Student: The target is a type II toxin-antitoxin system RelE family toxin from Corynebacterium: MKFTKQATKELRKIRQGNPDIFRKIRESIKDLAENPFPNGYKKLKGEDDAYRIRVGSYRVLYTVKDAELLIEVFRVGPRGDVYKHITQ

The starting nanobody, numbered sequentially, is: QVQLQESGGGLVQAGGSLRLSCAASGSISTILQTGWYRQAPGKQRELLASILANGKTTYADSVKDRFTISRDNAKNTVYLQINSLKPEDTAVYYCNSHISLRSGSSDEYWGQGTQVTVSS

The predicted pose of the binder on its target:
């Protein structure tokens, strides 16, 4: 499980501003290692190997690559923020 | 394009066994995850077992003692061994795979299903 610099920064902000949602986001991200395609996941249009899950009003954007199931979280934030540079 | 084809279903006596196959064809780089599902008439589709590309398996509690999921990477095929069959196992069995293509994109695919009928 890897996190981009942007996702790490976003998670730190969420932890500081809303610890309860941060805990839920952290648990949902941990669960991706056990199942990268949980109920309610969605494949992102226009992005190869990119997906998202929902945690309340927040979204976790990640990629899943190769037989090793390399998961990289690259965005975490409210739905209005995470899609600004991504085709939905 | 990618296609999933289930096989191995049929009519079997209670207590019997079947081996279901889910064969993937097309420009496949990696099968990231395959799940076996079933749906009986008038019921919701249920997940029975899944296998990840790294070999990790999970099972629904209702079947974990009787069903075994496995895969053959060389054949792009995932199997479901279903043992000690009961009439309540009668259903259409579907495979679902998340597949990474050689083009670099990935997507979810469903097979058409295979009928399993268990007579008492």
């Amino acid at each position: 499980m890897k996190f981009t610099k942007q996702a790490t920064k976003e998670l730190r902000k969420i932890r500081q501003g809303n610890p309860d949602i941060f805990r839920k986001i952290r648990e949902s991200i941990k669960d991706l290692a056990e199942n990268p395609f949980p109920n309610g996941y969605k494949k992102l249009k226009g992005e190869d190997d990119a997906y998202r899950i929902r945690v309340g009003s927040y979204r976790v954007l990640y990629t899943v690559k190769d037989a090793e199931l390399l998961i990289e979280v690259f965005r975490v934030g409210p739905r209005g923020d995470v899609y600004k540079h991504i085709t939905q | 394009q990618v296609q999933l084809q289930e096989s191995g279903g049929g009519l079997v006596q209670a207590g019997g066994s079947l081996r279901l196959s889910c064969a993937a064809s097309g420009s496949i780089s990696t099968i990231l995850q395959t799940g076996w599902y079933r749906q009986a008439p008038g019921k919701q589709r249920e997940l029975l077992a899944s296998i990840l590309a790294n070999g990790k398996t999970t099972y629904a509690d209702s079947v974990k003692d009787r069903f075994t999921i496995s895969r053959d990477n060389a054949k792009n095929t995932v199997y479901l061994q279903i043992n000690s069959l009961k009439p309540e196992d009668t259903a259409v069995y579907y495979c679902n795979s998340h597949i990474s293509l050689r083009s670099g994109s990935s997507d979810e695919y469903w097979g058409q299903g295979t009928q399993v009928t268990v007579s008492s």

Every structure and binding effect we discuss is computed rather than measured.

Take T30→I with Q33→F. In the nanobody's CDR1, T30 rests on the target's D66 and A67, and Q33 on its F37. Does predicted binding drop?

Tutor: Yes, sharply. No reliable pose emerges, and neither mutation can be singled out, so the starting design remains the incumbent, our best so far.

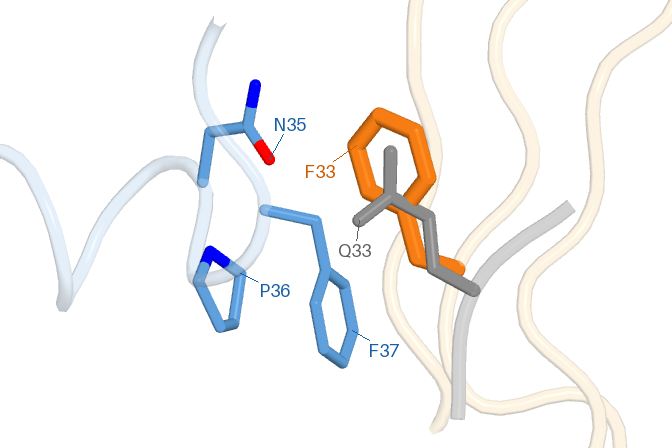
Q33→F near target N35, P36 and F37, with the old side chain gray, the new one orange and target residues blue. The close-ups each come from a single predicted structure, whose polar contacts are dashed; the text counts only contacts that most of the models share.

Student: Next are A53→S and K56→R in CDR2, with H98→N and S105→R in CDR3. A53 touches target A67 and L69, K56 salt-bridges E34, H98 contacts F37 and hydrogen-bonds Y41, and S105 grazes D48 and D49. Is predicted binding weaker or stronger?

Tutor: Much stronger, so this becomes the incumbent. S53 hydrogen-bonds the A67 backbone, R56 engages both backbone and charge of E34, N98 hydrogen-bonds Y41 and Y51, and R105 salt-bridges D48. The added polar pairings may help, but the credit belongs to the group.

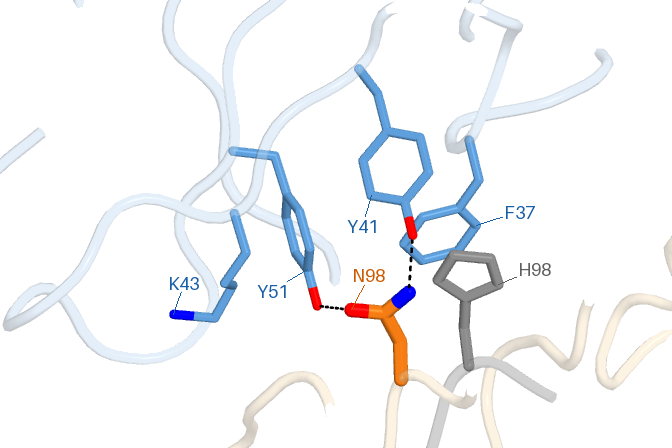
H98→N among target F37, Y41, K43 and Y51.

Student: Is L52→P with N98→T a predicted improvement? L52 lies against target N35 and L69, while N98 touches F37 and bonds to both tyrosines.

Tutor: No, it's a big step backward, with no dependable pose. Proline may distort CDR2, and threonine may be too short to reach both tyrosines.

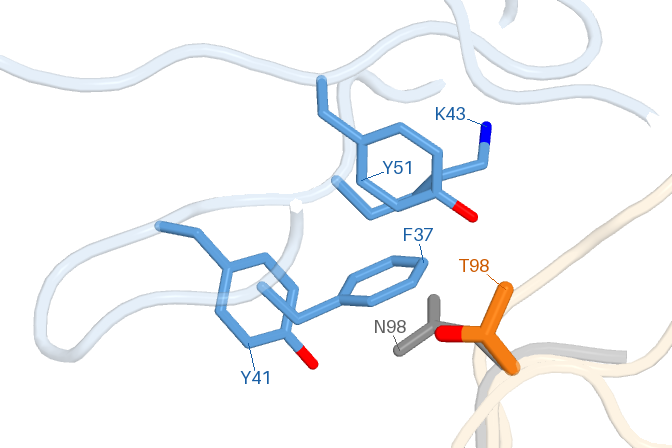
N98→T overlaid on the incumbent's pose, by target F37, Y41 and Y51.

Student: Judge L32→I, L52→I, N54→S and N98→S. Both leucines touch target L69, with L32 also on F37 and L52 on N35. N54 skims A67 and L69, and N98 holds the tyrosines. Does modelled binding fall?

Tutor: Yes, steeply, and the placement is uncertain. Isoleucine branches closer to the backbone than leucine and may fit differently, but any of the four could be responsible.

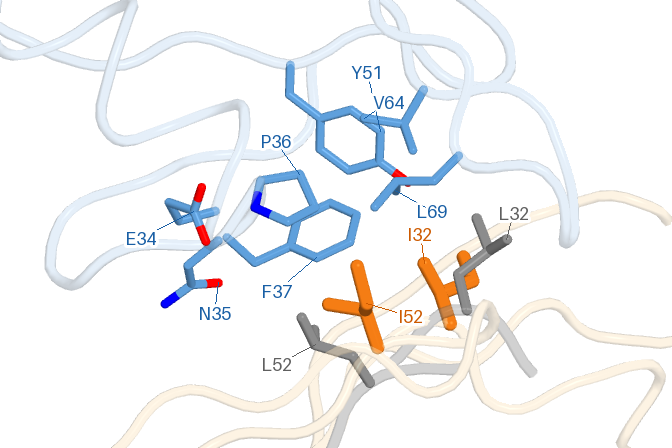
L52→I and L32→I near target N35, F37 and L69.

Student: What about T30→S, R105→N, D107→F and E108→R? T30 touches target A67, R105 pairs with D48, D107 brushes K43, and E108 touches K43 and hydrogen-bonds Y41. Is the expected grip looser or tighter?

Tutor: Far looser, without a trustworthy pose. Removing two acids near the target's positive K43, and adding an arginine there, is one plausible cause.

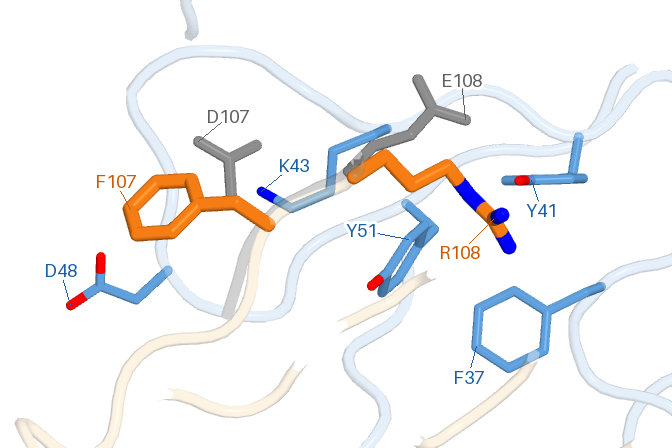
E108→R and D107→F overlaid on the incumbent's pose, near target Y41 and K43.

Student: Does N98→V with D107→N improve on the incumbent? N98 bonds to target Y41 and Y51, and D107 hardly meets K43.

Tutor: No, the prediction is far worse. V98 lies against F37 and both tyrosines but cannot hydrogen-bond them, and N107 still grazes K43, now without a charge. Either loss could matter, even though the binder's S106 gains a bond to Y51.

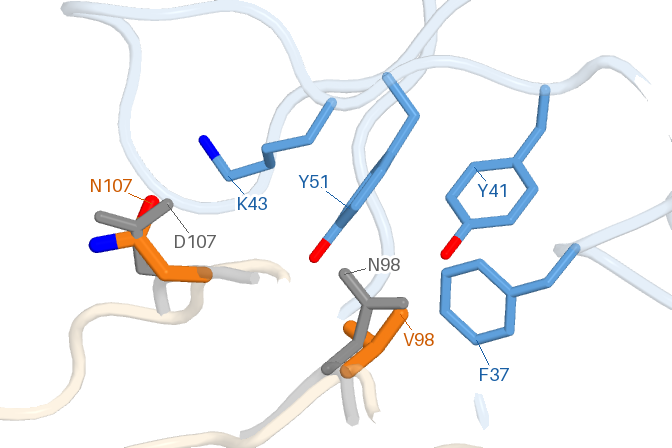
N98→V and D107→N by target F37, Y41, K43 and Y51.

Student: Consider S106→N alone. This CDR3 serine touches target D49 and makes several hydrogen bonds with it. Does predicted binding drop?

Tutor: No, it climbs, giving a new incumbent. N106 stays against D49, hydrogen-bonds Y51 and the V64 backbone, and makes a backbone-to-backbone bond with D48. The longer amide probably ties together parts of the target that serine spans less well.

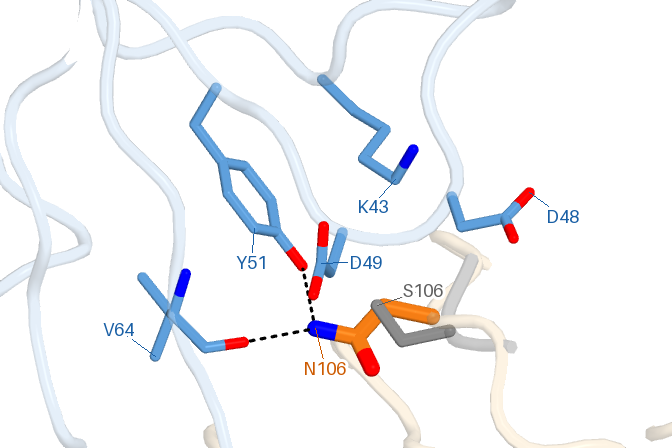
S106→N among target D48, D49, Y51 and V64.

Student: And N98→V by itself? N98 now sits against target F37, Y41 and Y51, bonding to both tyrosines. Does the variant bind less or more avidly?

Tutor: Much less avidly, by prediction. V98 retains only nonpolar contact with F37 and Y41. The binder's R105 and N106 also let go of D48, and N106 of Y51, suggesting that N98 helps position the loop in this design.

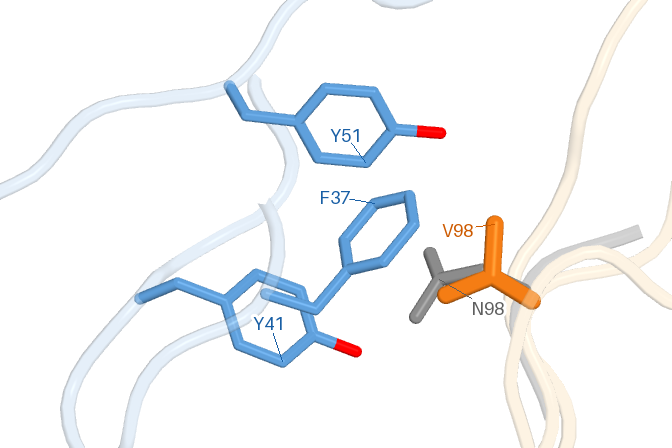
N98→V by target F37, Y41 and Y51.

Student: Is S50→H, S53→I, R105→Y and D107→G a predicted gain? S50 has no steady partner, S53 bonds to the target's A67 backbone, R105 touches D48, and D107 skims K43.

Tutor: No, a large loss. H50 gains a hydrogen bond to N35 and I53 touches A67 and L69, but the bond to A67 disappears, Y105 only grazes D49, and G107 has no lasting contact. The new contacts apparently cannot offset a loosened CDR3 or the lost bond.

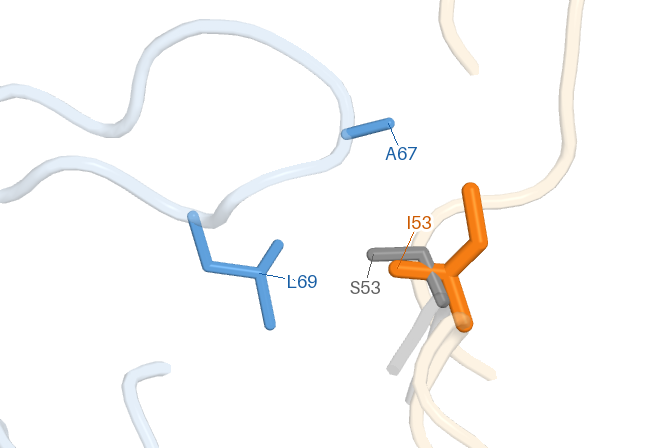
S53→I beside target A67 and L69.

Student: Judge Q33→F alone, where the glutamine rests on target F37. Does computed binding decline?

Tutor: Yes, it declines. F33 also rests on F37, and the binder's N54 picks up L69. Two aromatic rings seem a natural pair, so the contacts don't explain this loss.

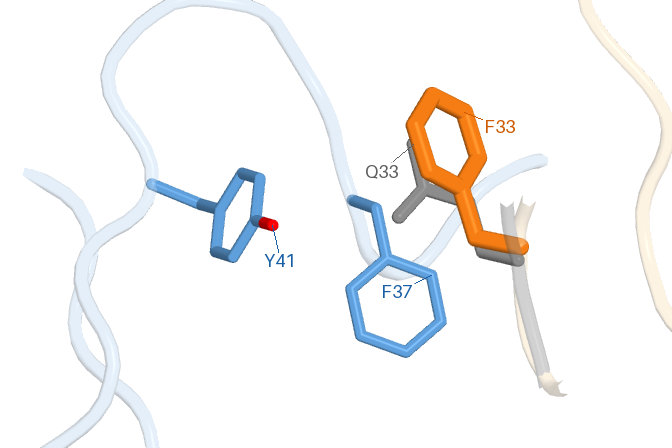
Q33→F near target F37 and Y41.

Student: Now L32→E, R56→E, N96→T and E108→F. L32 touches target F37 and L69, R56 touches E34, and N96 and E108 both hydrogen-bond Y41. Is predicted binding weaker or stronger?

Tutor: Far weaker, with no settled pose. Plausible causes abound: a charge on a hydrophobic patch, an acid facing E34, and the replacement of two partners of Y41.

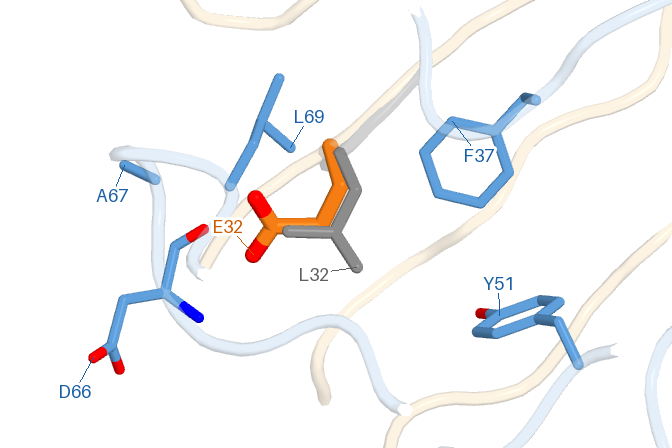
L32→E overlaid on the incumbent's pose, near target F37 and L69.

Student: Is R56→K an improvement? The arginine lies against target E34.

Tutor: No, it's predicted to be on par, and the incumbent keeps R56. K56 salt-bridges E34 and hydrogen-bonds its backbone, so either long, positive side chain seems to serve.

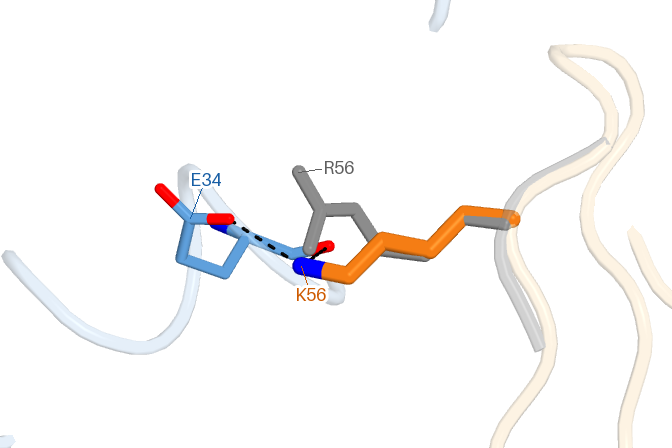
R56→K beside target E34.

Student: Take N98→M, replacing the amide that bonds to target Y41 and Y51 beside F37. Does modelled binding fall?

Tutor: Yes, heavily. M98 touches all three rings and K43 too, but the tyrosine bonds vanish, and the binder's R105 and N106 lose their hold on D48. Wider contact apparently cannot replace those interactions here.

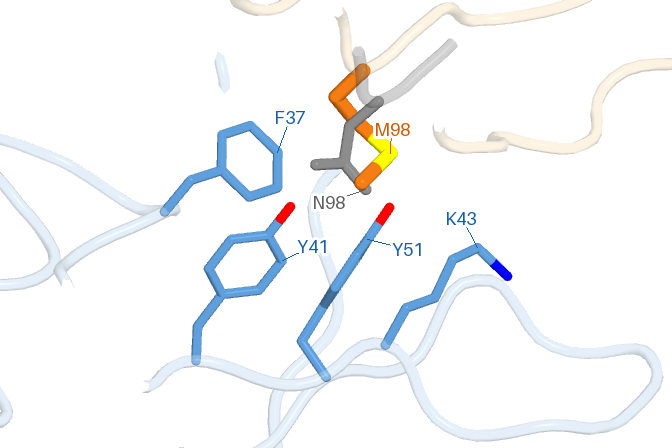
N98→M among target F37, Y41, K43 and Y51.

Student: With R105→N, where the arginine leans on target D48, is expected binding looser or tighter?

Tutor: About equal, so R105 stays. N105 leans on D48 too, although the binder's N106 loses its backbone bond there. A positive charge at 105 seems dispensable in this design.

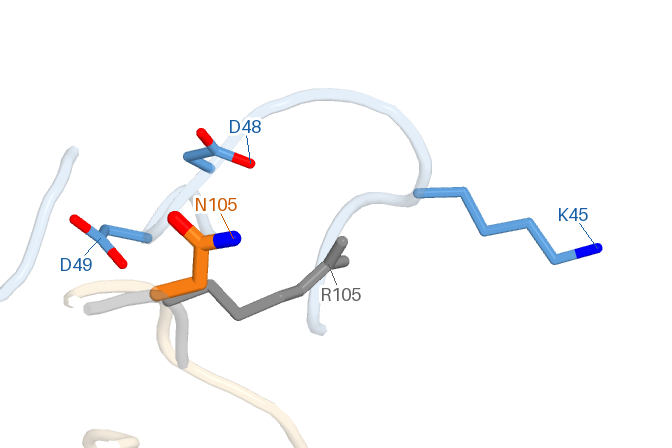
R105→N near target K45, D48 and D49.

Student: Does Q33→F together with N98→V beat the incumbent? Both old residues touch target F37, and N98 also contacts and hydrogen-bonds Y41 and Y51.

Tutor: Yes, it's a predicted improvement and the new incumbent, although each mutation alone hurts. F33 rests on F37, V98 meets all three rings, and R105 salt-bridges D48, while the binder's L32 leaves F37. Perhaps phenylalanine and valine complete a hydrophobic cluster, whereas either alone leaves a mismatched polar neighbor.

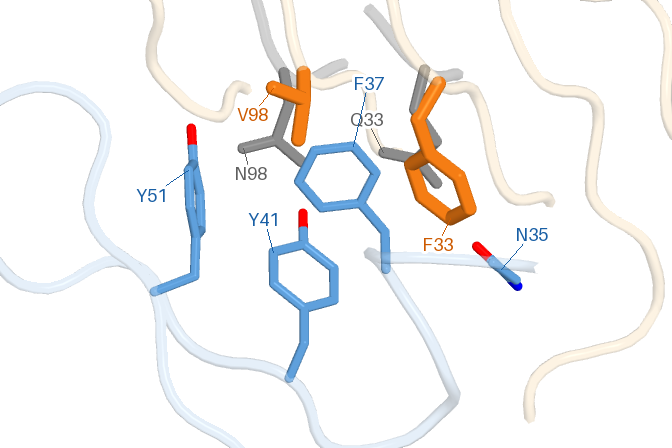
N98→V and Q33→F by target F37, Y41 and Y51.

Student: Judge F33→L, S53→L, R56→W and E108→R. F33 sits on target F37, S53 bonds to the A67 backbone, R56 pairs with E34, and E108 bonds to Y41 beside K43. Does predicted binding drop?

Tutor: Yes, greatly, and no convincing pose remains. Three polar anchors change along with the aromatic ring, so the damage may be shared.

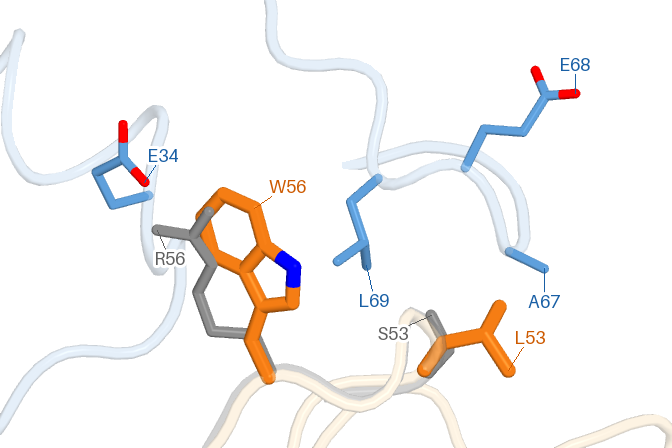
R56→W and S53→L overlaid on the incumbent's pose, near target E34, A67 and L69.

Student: What of F33→V, R56→L, V98→P and D107→K? F33 and V98 cover the target's aromatic patch, R56 salt-bridges E34, and D107 grazes K43 and Y51. Is computed binding weaker or stronger?

Tutor: Much weaker, and the docking is unreliable. The cluster may be disrupted, leucine cannot pair with E34, and lysine could repel K43, but these effects can't be separated.

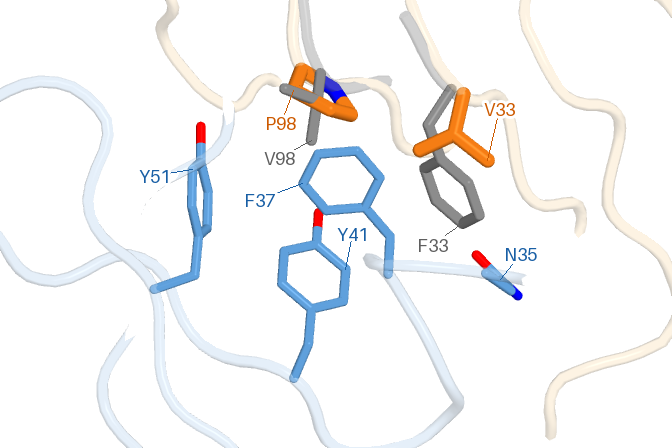
F33→V and V98→P overlaid on the incumbent's pose, by target F37, Y41 and Y51.

Student: Is D107→M alone an improvement? The aspartate only brushes target K43 and Y51.

Tutor: No, it's a large predicted setback. M107 still brushes K43, but the binder's V98 and N106 both lose Y51. Despite its faint contact, aspartate may shape the loop or complement the charge of K43.

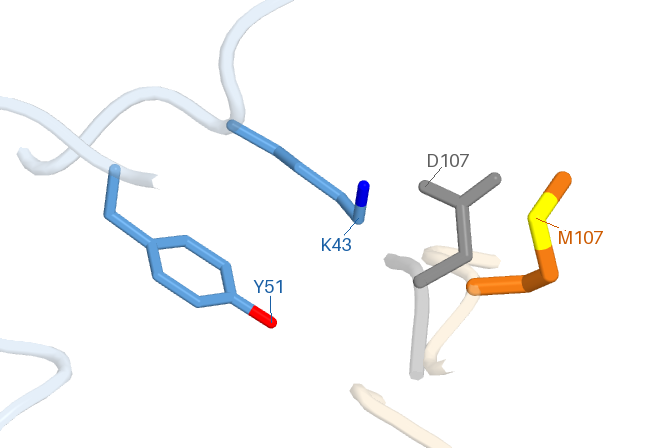
D107→M near target K43 and Y51.

Student: Consider L52→M, S53→I, R56→H and V98→L. L52 touches target N35, P36 and L69, S53 bonds to A67, R56 pairs with E34, and V98 meets the three rings. Does modelled binding fall?

Tutor: Yes, a long way, with no credible pose. CDR2 may lose its polar anchors, or leucine may crowd the cluster.

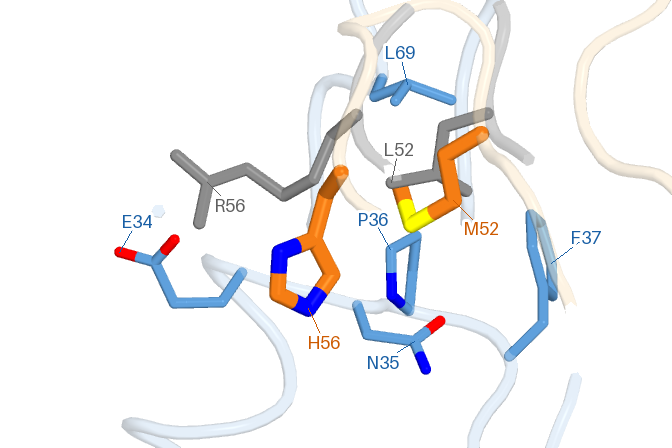
L52→M and R56→H near target E34, N35, P36 and L69.

Student: Which design is best overall?

Tutor: The one carrying Q33→F, A53→S, K56→R, H98→V, S105→R and S106→N. Its interface is modelled with confidence, and it is predicted to bind far better than the start: QVQLQESGGGLVQAGGSLRLSCAASGSISTILFTGWYRQAPGKQRELLASILSNGRTTYADSVKDRFTISRDNAKNTVYLQINSLKPEDTAVYYCNSVISLRSGRNDEYWGQGTQVTVSS

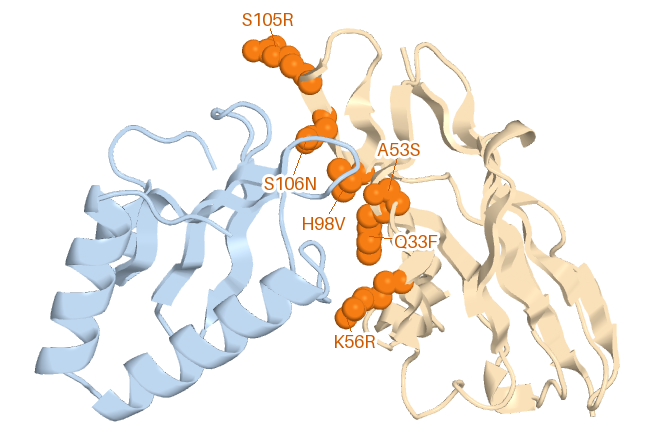
The final complex, with the target pale blue, the binder pale orange and side chains that differ from the start as orange spheres.

Student: So what does this target want from a binder?

Tutor: The predictions favor covering its F37, Y41 and Y51 with a matched pair, F33 and V98. With Q33, the hydrogen-bonding N98 does better than valine or methionine. They also favor asparagine at binder position 106, reaching target D49, Y51 and V64, and aspartate at 107, near K43.

Around that core, the best model has L32 and L52 on target L69, S53 bonded to the A67 backbone, and N96 and E108 bonded to Y41, though none is tested alone. Where compared, arginine and lysine serve equally at 56, facing E34, as do arginine and asparagine at 105, facing D48.

The predictions argue against changing only half of the 33 and 98 pair, trading polar anchors for hydrophobic bulk, and treating a residue as expendable because it makes little contact.